# Mutating a minibinder against a MaoC-like protein

A glycine, with no side chain to shield its backbone, lies on a strand of the target, a MaoC-like domain-containing protein from Denitratisoma. Every structure and binding effect here is a model's presumably reasonable guess, not a measurement.

Target: MKYFEDIAVGQALTYPGRHEVTAAEIIRIAAEWDPQPFHLDEEAARLSIFGGLVASSVHLFAITSKLCHSDPEKWATVSALGMREIRSHAPARPGDRLEVRSICLDKRPSASRPGLGVVEFEVQLLNQKGEVLYAYVSAVLLRMRGQGD

Starting minibinder: SNLSYKELQARVDAAMEAGDYEAAFAVMKEMIRKGLHVRVTVPAEGDETNDEMYDRFKERMAALVAADDSGLFDSVEDLRKGLSHTFN

Computed backbone of the complex, before any changes:
């Protein structure tokens, strides 16, 4: 169980899950959730500013969420508090191999809830070169050690 | 030094923006020695593509690692494991 005290500012958490992006997956997700030509049609994408098929932002968020759940250790999470500063830094393309990393940016005890603390993470979706494609800041409320369930 | 994670990260960002790879590398070493993750924004030089920016960044970091005598790195790969990057 990972508690508030187990998280260190500036240290990265790495996740074992990996995800390979395919053209078929890009098209399938876009057809339902974000039907832009450059996510659906390889010729239209080739003629676009992207120069080829690219994954939608909703697709990148879904992959990020999936890979965050690849952490084998449970977290003493009380509540998700929100997301901010969502950025699409670079596109994901067919053949990209993706992983997730989260970096603790800040932590503080909760002033209003004794025995709980707030932790903010930059959650990063990275390709095989270590380039960040998609990122956001996630805030969570965690239990401190020594608190009853 | 006694700088916080945010202050160290800000110094990396400023050095990279200035194209001062030696200053950036010095701060990155301190951060990695402390077990801190480094975020790197690589600014374009001229009309570089992202691939060209990556190759230049990698080449410059490899040269600094090769010249480094601190014993912290066996190769540029040890540096790269401690960082993630974006292009500007």
């Amino acid at each position: 169980m990972k508690y508030f005290e187990d998280i260190a500012v500036g240290q990265a958490l790495t996740y074992p899950g990996r995800h390979e992006v395919t053209a078929a997956e890009i098209i399938r997700i876009a057809a339902e959730w974000d039907p832009q030509p450059f996510h659906l049609d390889e010729e239209a994408a080739r003629l676009s500013i992207f120069g080829g098929l690219v994954a939608s932002s909703v697709h990148l968020f879904a992959i990020t969420s999936k890979l965050c759940h690849s952490d084998p250790e449970k977290w003493a999470t009380v509540s998700a508090l929100g997301m901010r500063e969502i950025r699409s830094h670079a596109p994901a393309r067919p053949g990209d191999r993706l992983e997730v990393r989260s970096i603790c940016l800040d932590k503080r005890p909760s002033a209003s809830r004794p025995g709980l603390g707030v932790v903010e993470f930059e959650v990063q979706l990275l390709n095989q070169k270590g380039e960040v494609l998609y990122a956001y800041v996630s805030a969570v409320l965690l239990r401190m050690r020594g608190q009853g369930d | 030094s006694n700088l916080s994670y945010k202050e160290l990260q800000a110094r990396v960002d400023a050095a990279m923006e200035a194209g001062d790879y030696e200053a950036a590398f010095a701060v990155m070493k301190e951060m990695i020695r402390k077990g801190l993750h480094v975020r790197v924004t690589v600014p374009a030089e001229g009309d570089e593509t992202n691939d060209e920016m990556y190759d230049r960044f990698k080449e410059r970091m490899a040269a600094l690692v090769a010249a480094d005598d601190s014993g912290l790195f066996d190769s540029v790969e040890d540096l790269r494991k401690g960082l993630s990057h974006t292009f500007n």

Each step mutates the baseline, the best binder so far. Residues belong to the binder unless marked as the target's.

## R to K at position 39, Y to R at position 54

Q: R39, on strand 1, forms a salt bridge with target E122; Y54, on helix 3, rests against target K129. How would these mutations change engagement?

A: Predicted engagement is about the same, so the baseline stays. K39 keeps the bridge. R54 pairs with target E131 but nears the like-charged target K129, which loses its bridge to D51. Gains and losses may cancel.

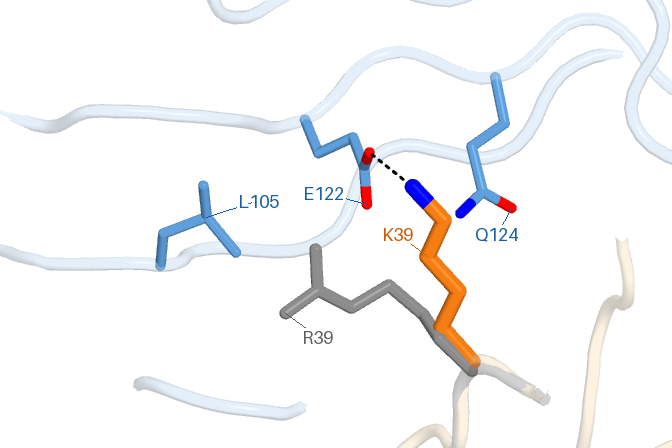
R to K at position 39 (old side chain gray, new orange), with target L105, E122 and Q124 in blue. Throughout, dashed lines are the polar contacts of just the one model drawn; the text counts only contacts that most of the models share.

## L to F at position 36, L to I at position 83

Q: Loop residue L36 touches target G10; on strand 2, L83's backbone hydrogen-bonds to target R101. Should I worry about these mutations?

A: No, predicted binding improves, making this the baseline. Both contacts persist and D51's bridge disappears, which leaves the gain unexplained.

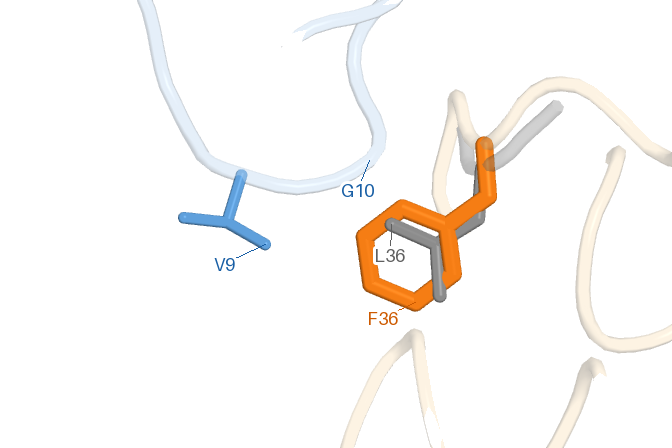
L to F at position 36, with target V9 and G10.

## F to T at position 36, I to D at position 83, S to V at position 84

Q: F36 touches target G10, while I83 and S84 hydrogen-bond to target R101 and Q124, respectively. Does this variant outperform the baseline?

A: No, it is predicted to underperform badly, with no reliable pose. Valine lacks serine's hydrogen-bonding hydroxyl, but any of the mutations could be responsible.

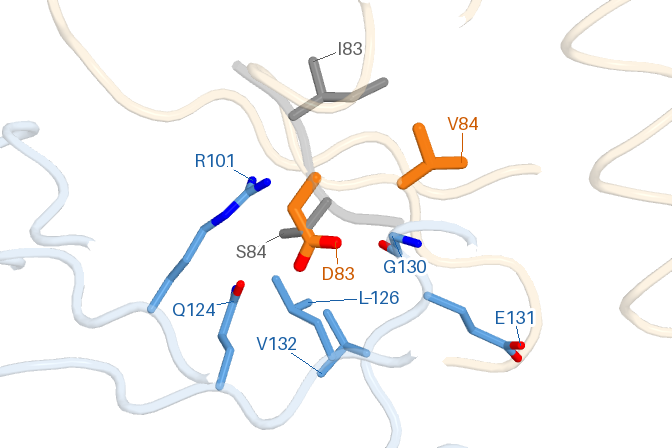
I to D at position 83 and S to V at position 84, overlaid on the earlier pose, near target R101, Q124 and V132.

## K to S at position 81

Q: K81, on helix 4, only grazes target R101. Should this variant bind worse than the baseline?

A: Yes, far worse in the model. S81 grazes the same residue, so contacts do not explain the drop.

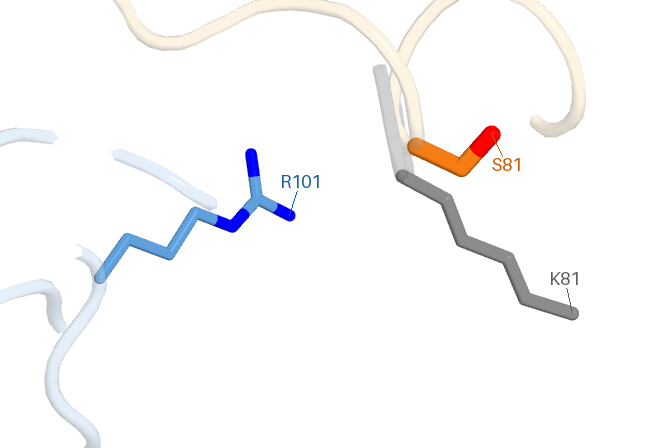
K to S at position 81, with target R101.

## Y to F at position 54

Q: Y54 lies against target K129. After this mutation, does the binder hold more or less avidly?

A: Much less avidly, the model suggests. F54 still meets target K129, and D51's bridge returns. The missing hydroxyl may matter, though no lost contact shows why.

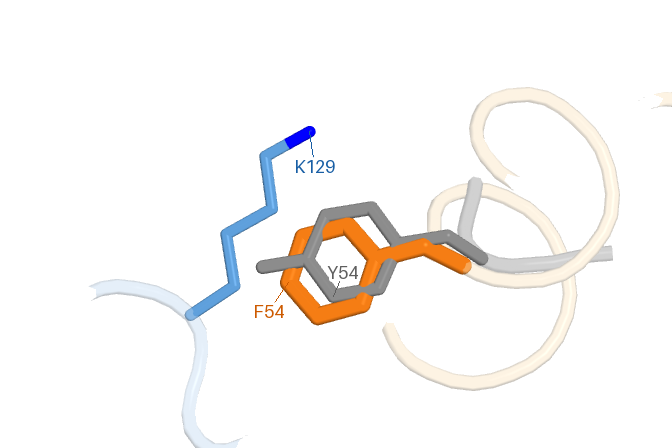
Y to F at position 54, with target K129.

## R to E at position 33, F to Q at position 36, N to R at position 50

Q: F36 touches target G10; R33 (helix 2) and N50 (helix 3) make no lasting target contact. Which way do these mutations push binding?

A: Upward in the prediction, giving a new baseline. Q36 keeps the contact, E33 makes none, and R50 forms a salt bridge with target E131. That pairing plausibly helps, but is not tested alone.

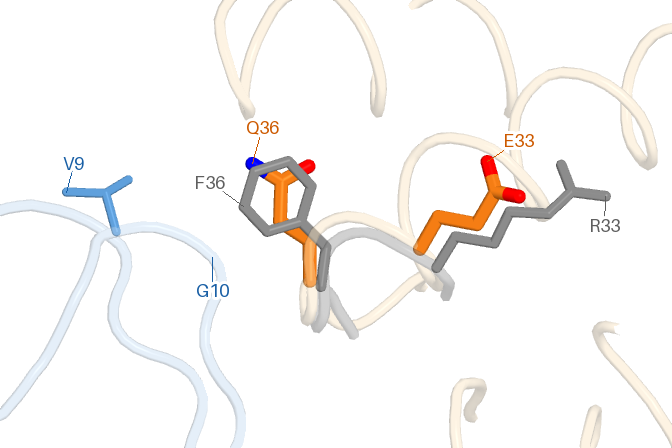
F to Q at position 36 and R to E at position 33, with target V9 and G10.

## D to K at position 51

Q: D51, on helix 3, now just brushes target K129. How would reversing its charge change engagement?

A: Predicted engagement weakens sharply. K51 has no stable target contact, though Y5 gains one with target I103. Repulsion from target K129 is a possible cause.

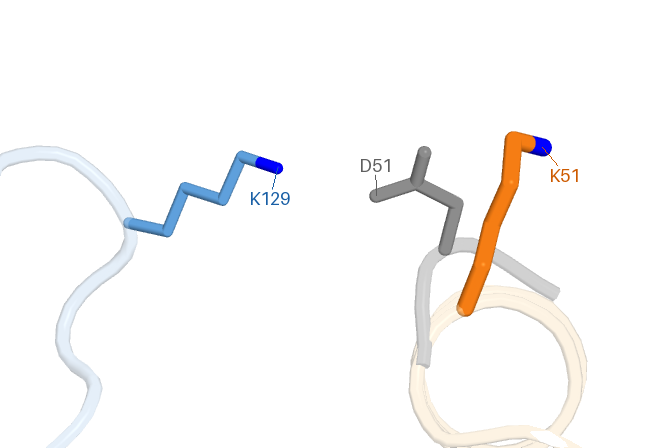
D to K at position 51, with target K129.

## Y to K at position 5, D to K at position 51, I to A at position 83

Q: Y5, on helix 1, covers target V9 and G10; D51 brushes target K129; I83's backbone bonds to target R101. Is there cause for concern?

A: Yes, binding is predicted to worsen greatly, and no dependable pose emerges. K51 is already costly alone, so the other mutations cannot be judged.

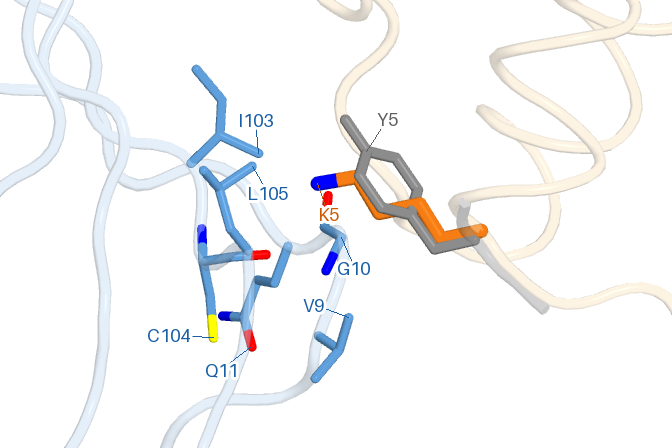
Y to K at position 5, overlaid on the earlier pose, near target V9, G10 and I103.

## R to A at position 39, D to E at position 51, T to E at position 86

Q: R39 pairs with target E122, D51 brushes target K129, and T86, on strand 2, contacts target H89 and V132. Is it fair to say this variant beats the baseline?

A: No, it falls far short in the model, without a trustworthy pose. Alanine cannot form the salt bridge, and glutamate may suit target V132 poorly, but neither effect is isolated.

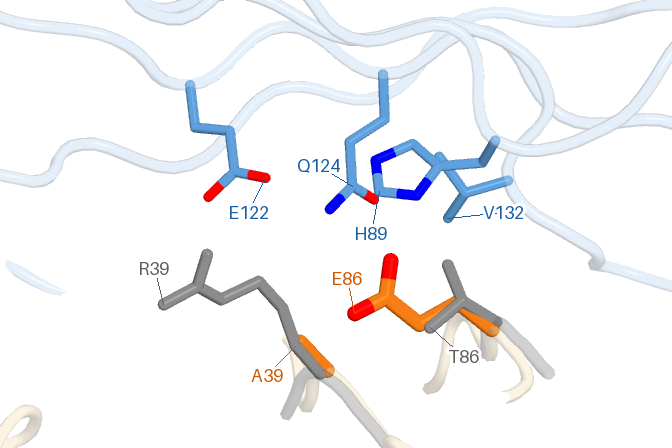
T to E at position 86 and R to A at position 39, with target H89, E122 and V132.

## Y to H at position 54, F to Y at position 87

Q: Y54 meets target K129; F87, on strand 2, meets target E131. Should we expect worse binding from this variant?

A: No, predicted binding is about level, and the baseline stays. Both new rings keep their contacts. Like tyrosine and arginine, histidine offers a hydrogen-bond donor, which position 54 may prefer.

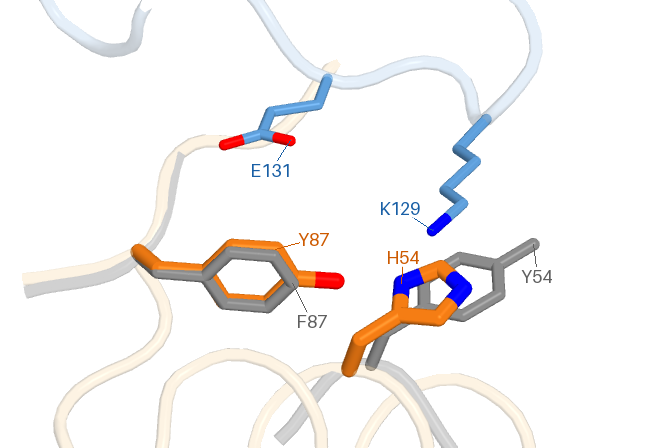
Y to H at position 54 and F to Y at position 87, with target K129 and E131.

## G to H at position 82

Q: G82, on helix 4, scarcely reaches target R101. Does this mutation make binding more or less avid?

A: More avid, the model suggests, and this becomes the baseline. H82 adds no real contact; replacing flexible glycine may steady the helix.

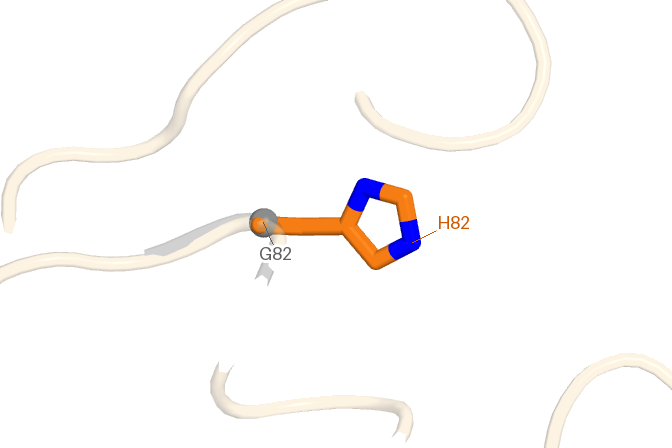
G to H at position 82, with no target residue close enough to draw.

## S to T at position 84

Q: S84 hydrogen-bonds to target Q124. In which direction does this mutation move binding?

A: Predicted binding hardly moves, so the baseline stays. T84 keeps the bond and nestles against target R101, L126 and V132, while K81's backbone bonds to target R101. Keeping the hydroxyl may be what counts.

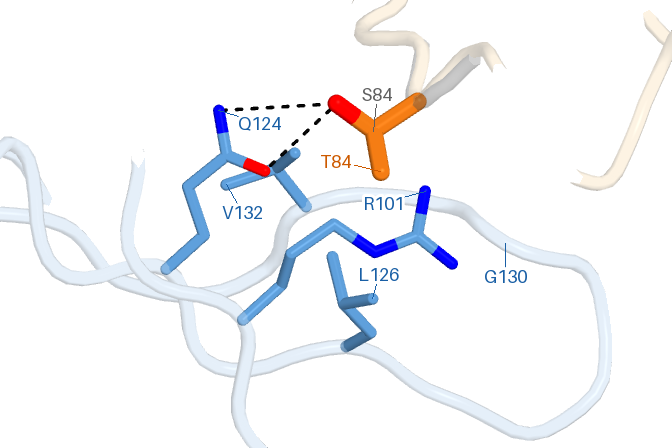
S to T at position 84, with target R101, Q124, L126 and V132.

## Q to Y at position 36, R to Y at position 80, F to R at position 87

Q: Q36 touches target G10, F87 meets target E131, and R80, on helix 4, skims target R101 and K129. What happens to engagement?

A: It is predicted to weaken greatly. Y36 keeps its contact and Y80's backbone bonds to target R101, but R87 loses touch. Y54 leaves target K129, and H85 loses a hydrogen bond to target G130. These losses probably outweigh the gain.

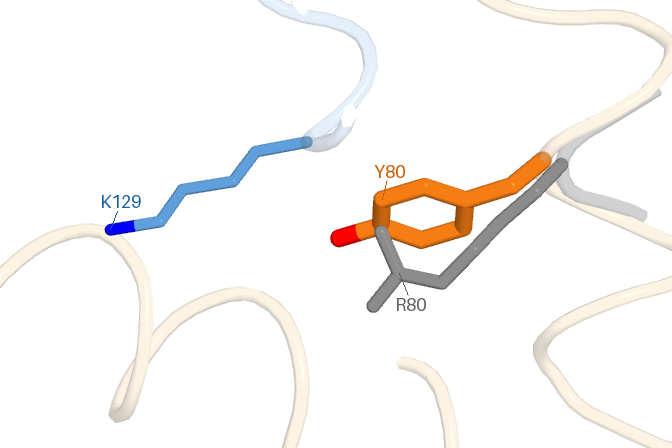
R to Y at position 80, with target K129.

## H to E at position 37

Q: Loop residue H37 bonds backbone to backbone with target G10 and lies against target A12, R101 and I103. Should this mutation worry me?

A: Yes, predicted binding drops steeply. E37 keeps the backbone bond and trades packing on target R101 for a salt bridge, while K81's backbone also bonds to that arginine. Histidine's particular fit may matter more than charge pairing.

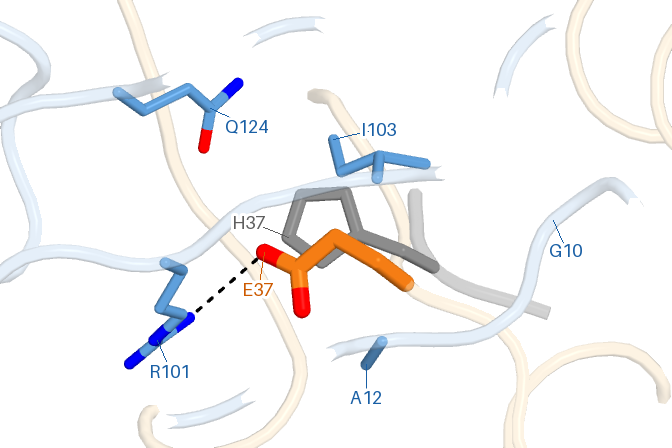
H to E at position 37, with target G10, A12, R101 and I103.

## Y to F at position 5, F to A at position 87

Q: Y5 covers target V9, G10 and I103; F87 meets target E131. Does this variant surpass the baseline?

A: No, it is predicted to trail far behind. F5 keeps its contacts, while A87 loses touch. The missing ring is the likelier cause, though tyrosine's hydroxyl could also matter.

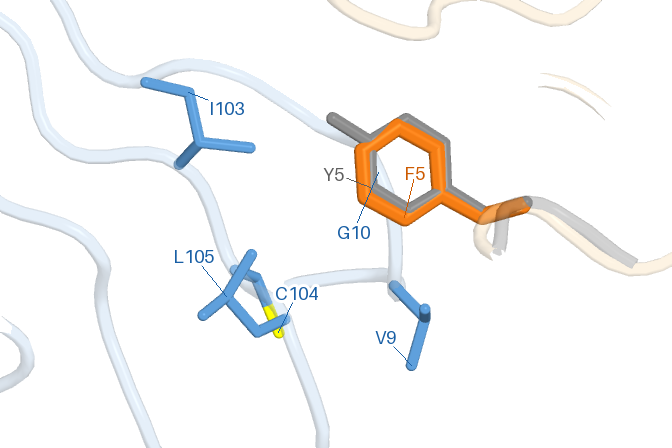
Y to F at position 5, with target V9, G10 and I103.

## H to F at position 37, F to P at position 87

Q: H37 engages target G10, A12, R101 and I103; F87 meets target E131. Should this variant bind worse?

A: Yes, far worse by prediction. F37 keeps its contacts and P87 shifts to target H89, while R39 and R50 gain packing on target E122 and A90, respectively. However, I83 loses its hydrogen bond to target R101, and H85 its bonds to target G130. Proline may distort the strand, though F37 could contribute.

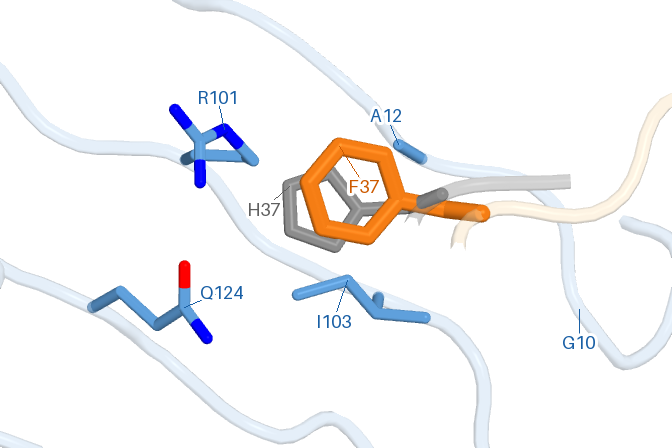
H to F at position 37, with target G10, A12, R101 and I103.

## Y to I at position 5, Y to D at position 54, T to V at position 86

Q: Y5 covers target V9, G10 and I103, Y54 meets target K129, and T86 contacts target H89 and V132. Is the mutant more or less avid?

A: Much less, the model suggests, and its pose is uncertain. Losing both rings may strip away packing, but the mutations cannot be separated.

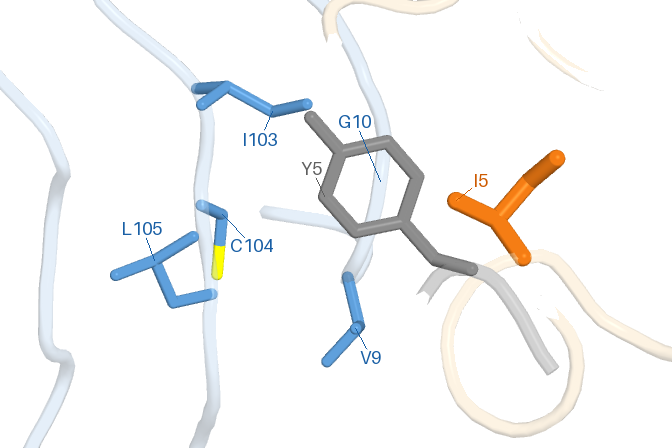
Y to I at position 5, with target V9, G10 and I103.

## What this target wants

The best design is the baseline set by G to H at position 82. It carries E33, Q36, R50, H82 and I83, has a confidently modelled interface, and is predicted to bind far better than the start.

Final minibinder: SNLSYKELQARVDAAMEAGDYEAAFAVMKEMIEKGQHVRVTVPAEGDETRDEMYDRFKERMAALVAADDSGLFDSVEDLRKHISHTFN

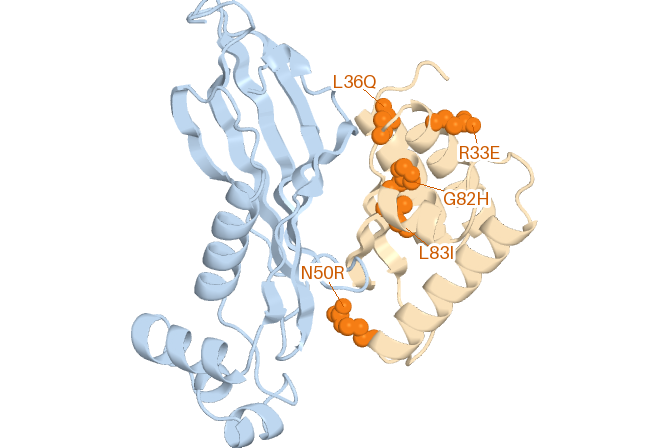
The final complex, target pale blue and binder pale orange, with side chains that differ from the start as orange spheres.

The predictions favor backbone pairing in two places: H37 with target G10, and H85 with target G130 and V132. Around these, they favor keeping Y5 over target V9 and I103, histidine at 37, a small hydroxyl side chain at 84 for target Q124, T86 against target H89 and V132, and an aromatic ring at 87 against target E131.

The modelled charge pattern puts positive residues at 39 and 50, facing target E122 and E131. Target K129 appears to suit aspartate at 51 and a large hydrogen-bond donor at 54. K81 and H82 are favored despite little contact.

The predictions argue against lysine at 51, phenylalanine at 54, glutamate at 37 and serine at 81, each costly alone. With less certainty, since those mutations come in combinations, they also discourage removing the rings at 5 and 87.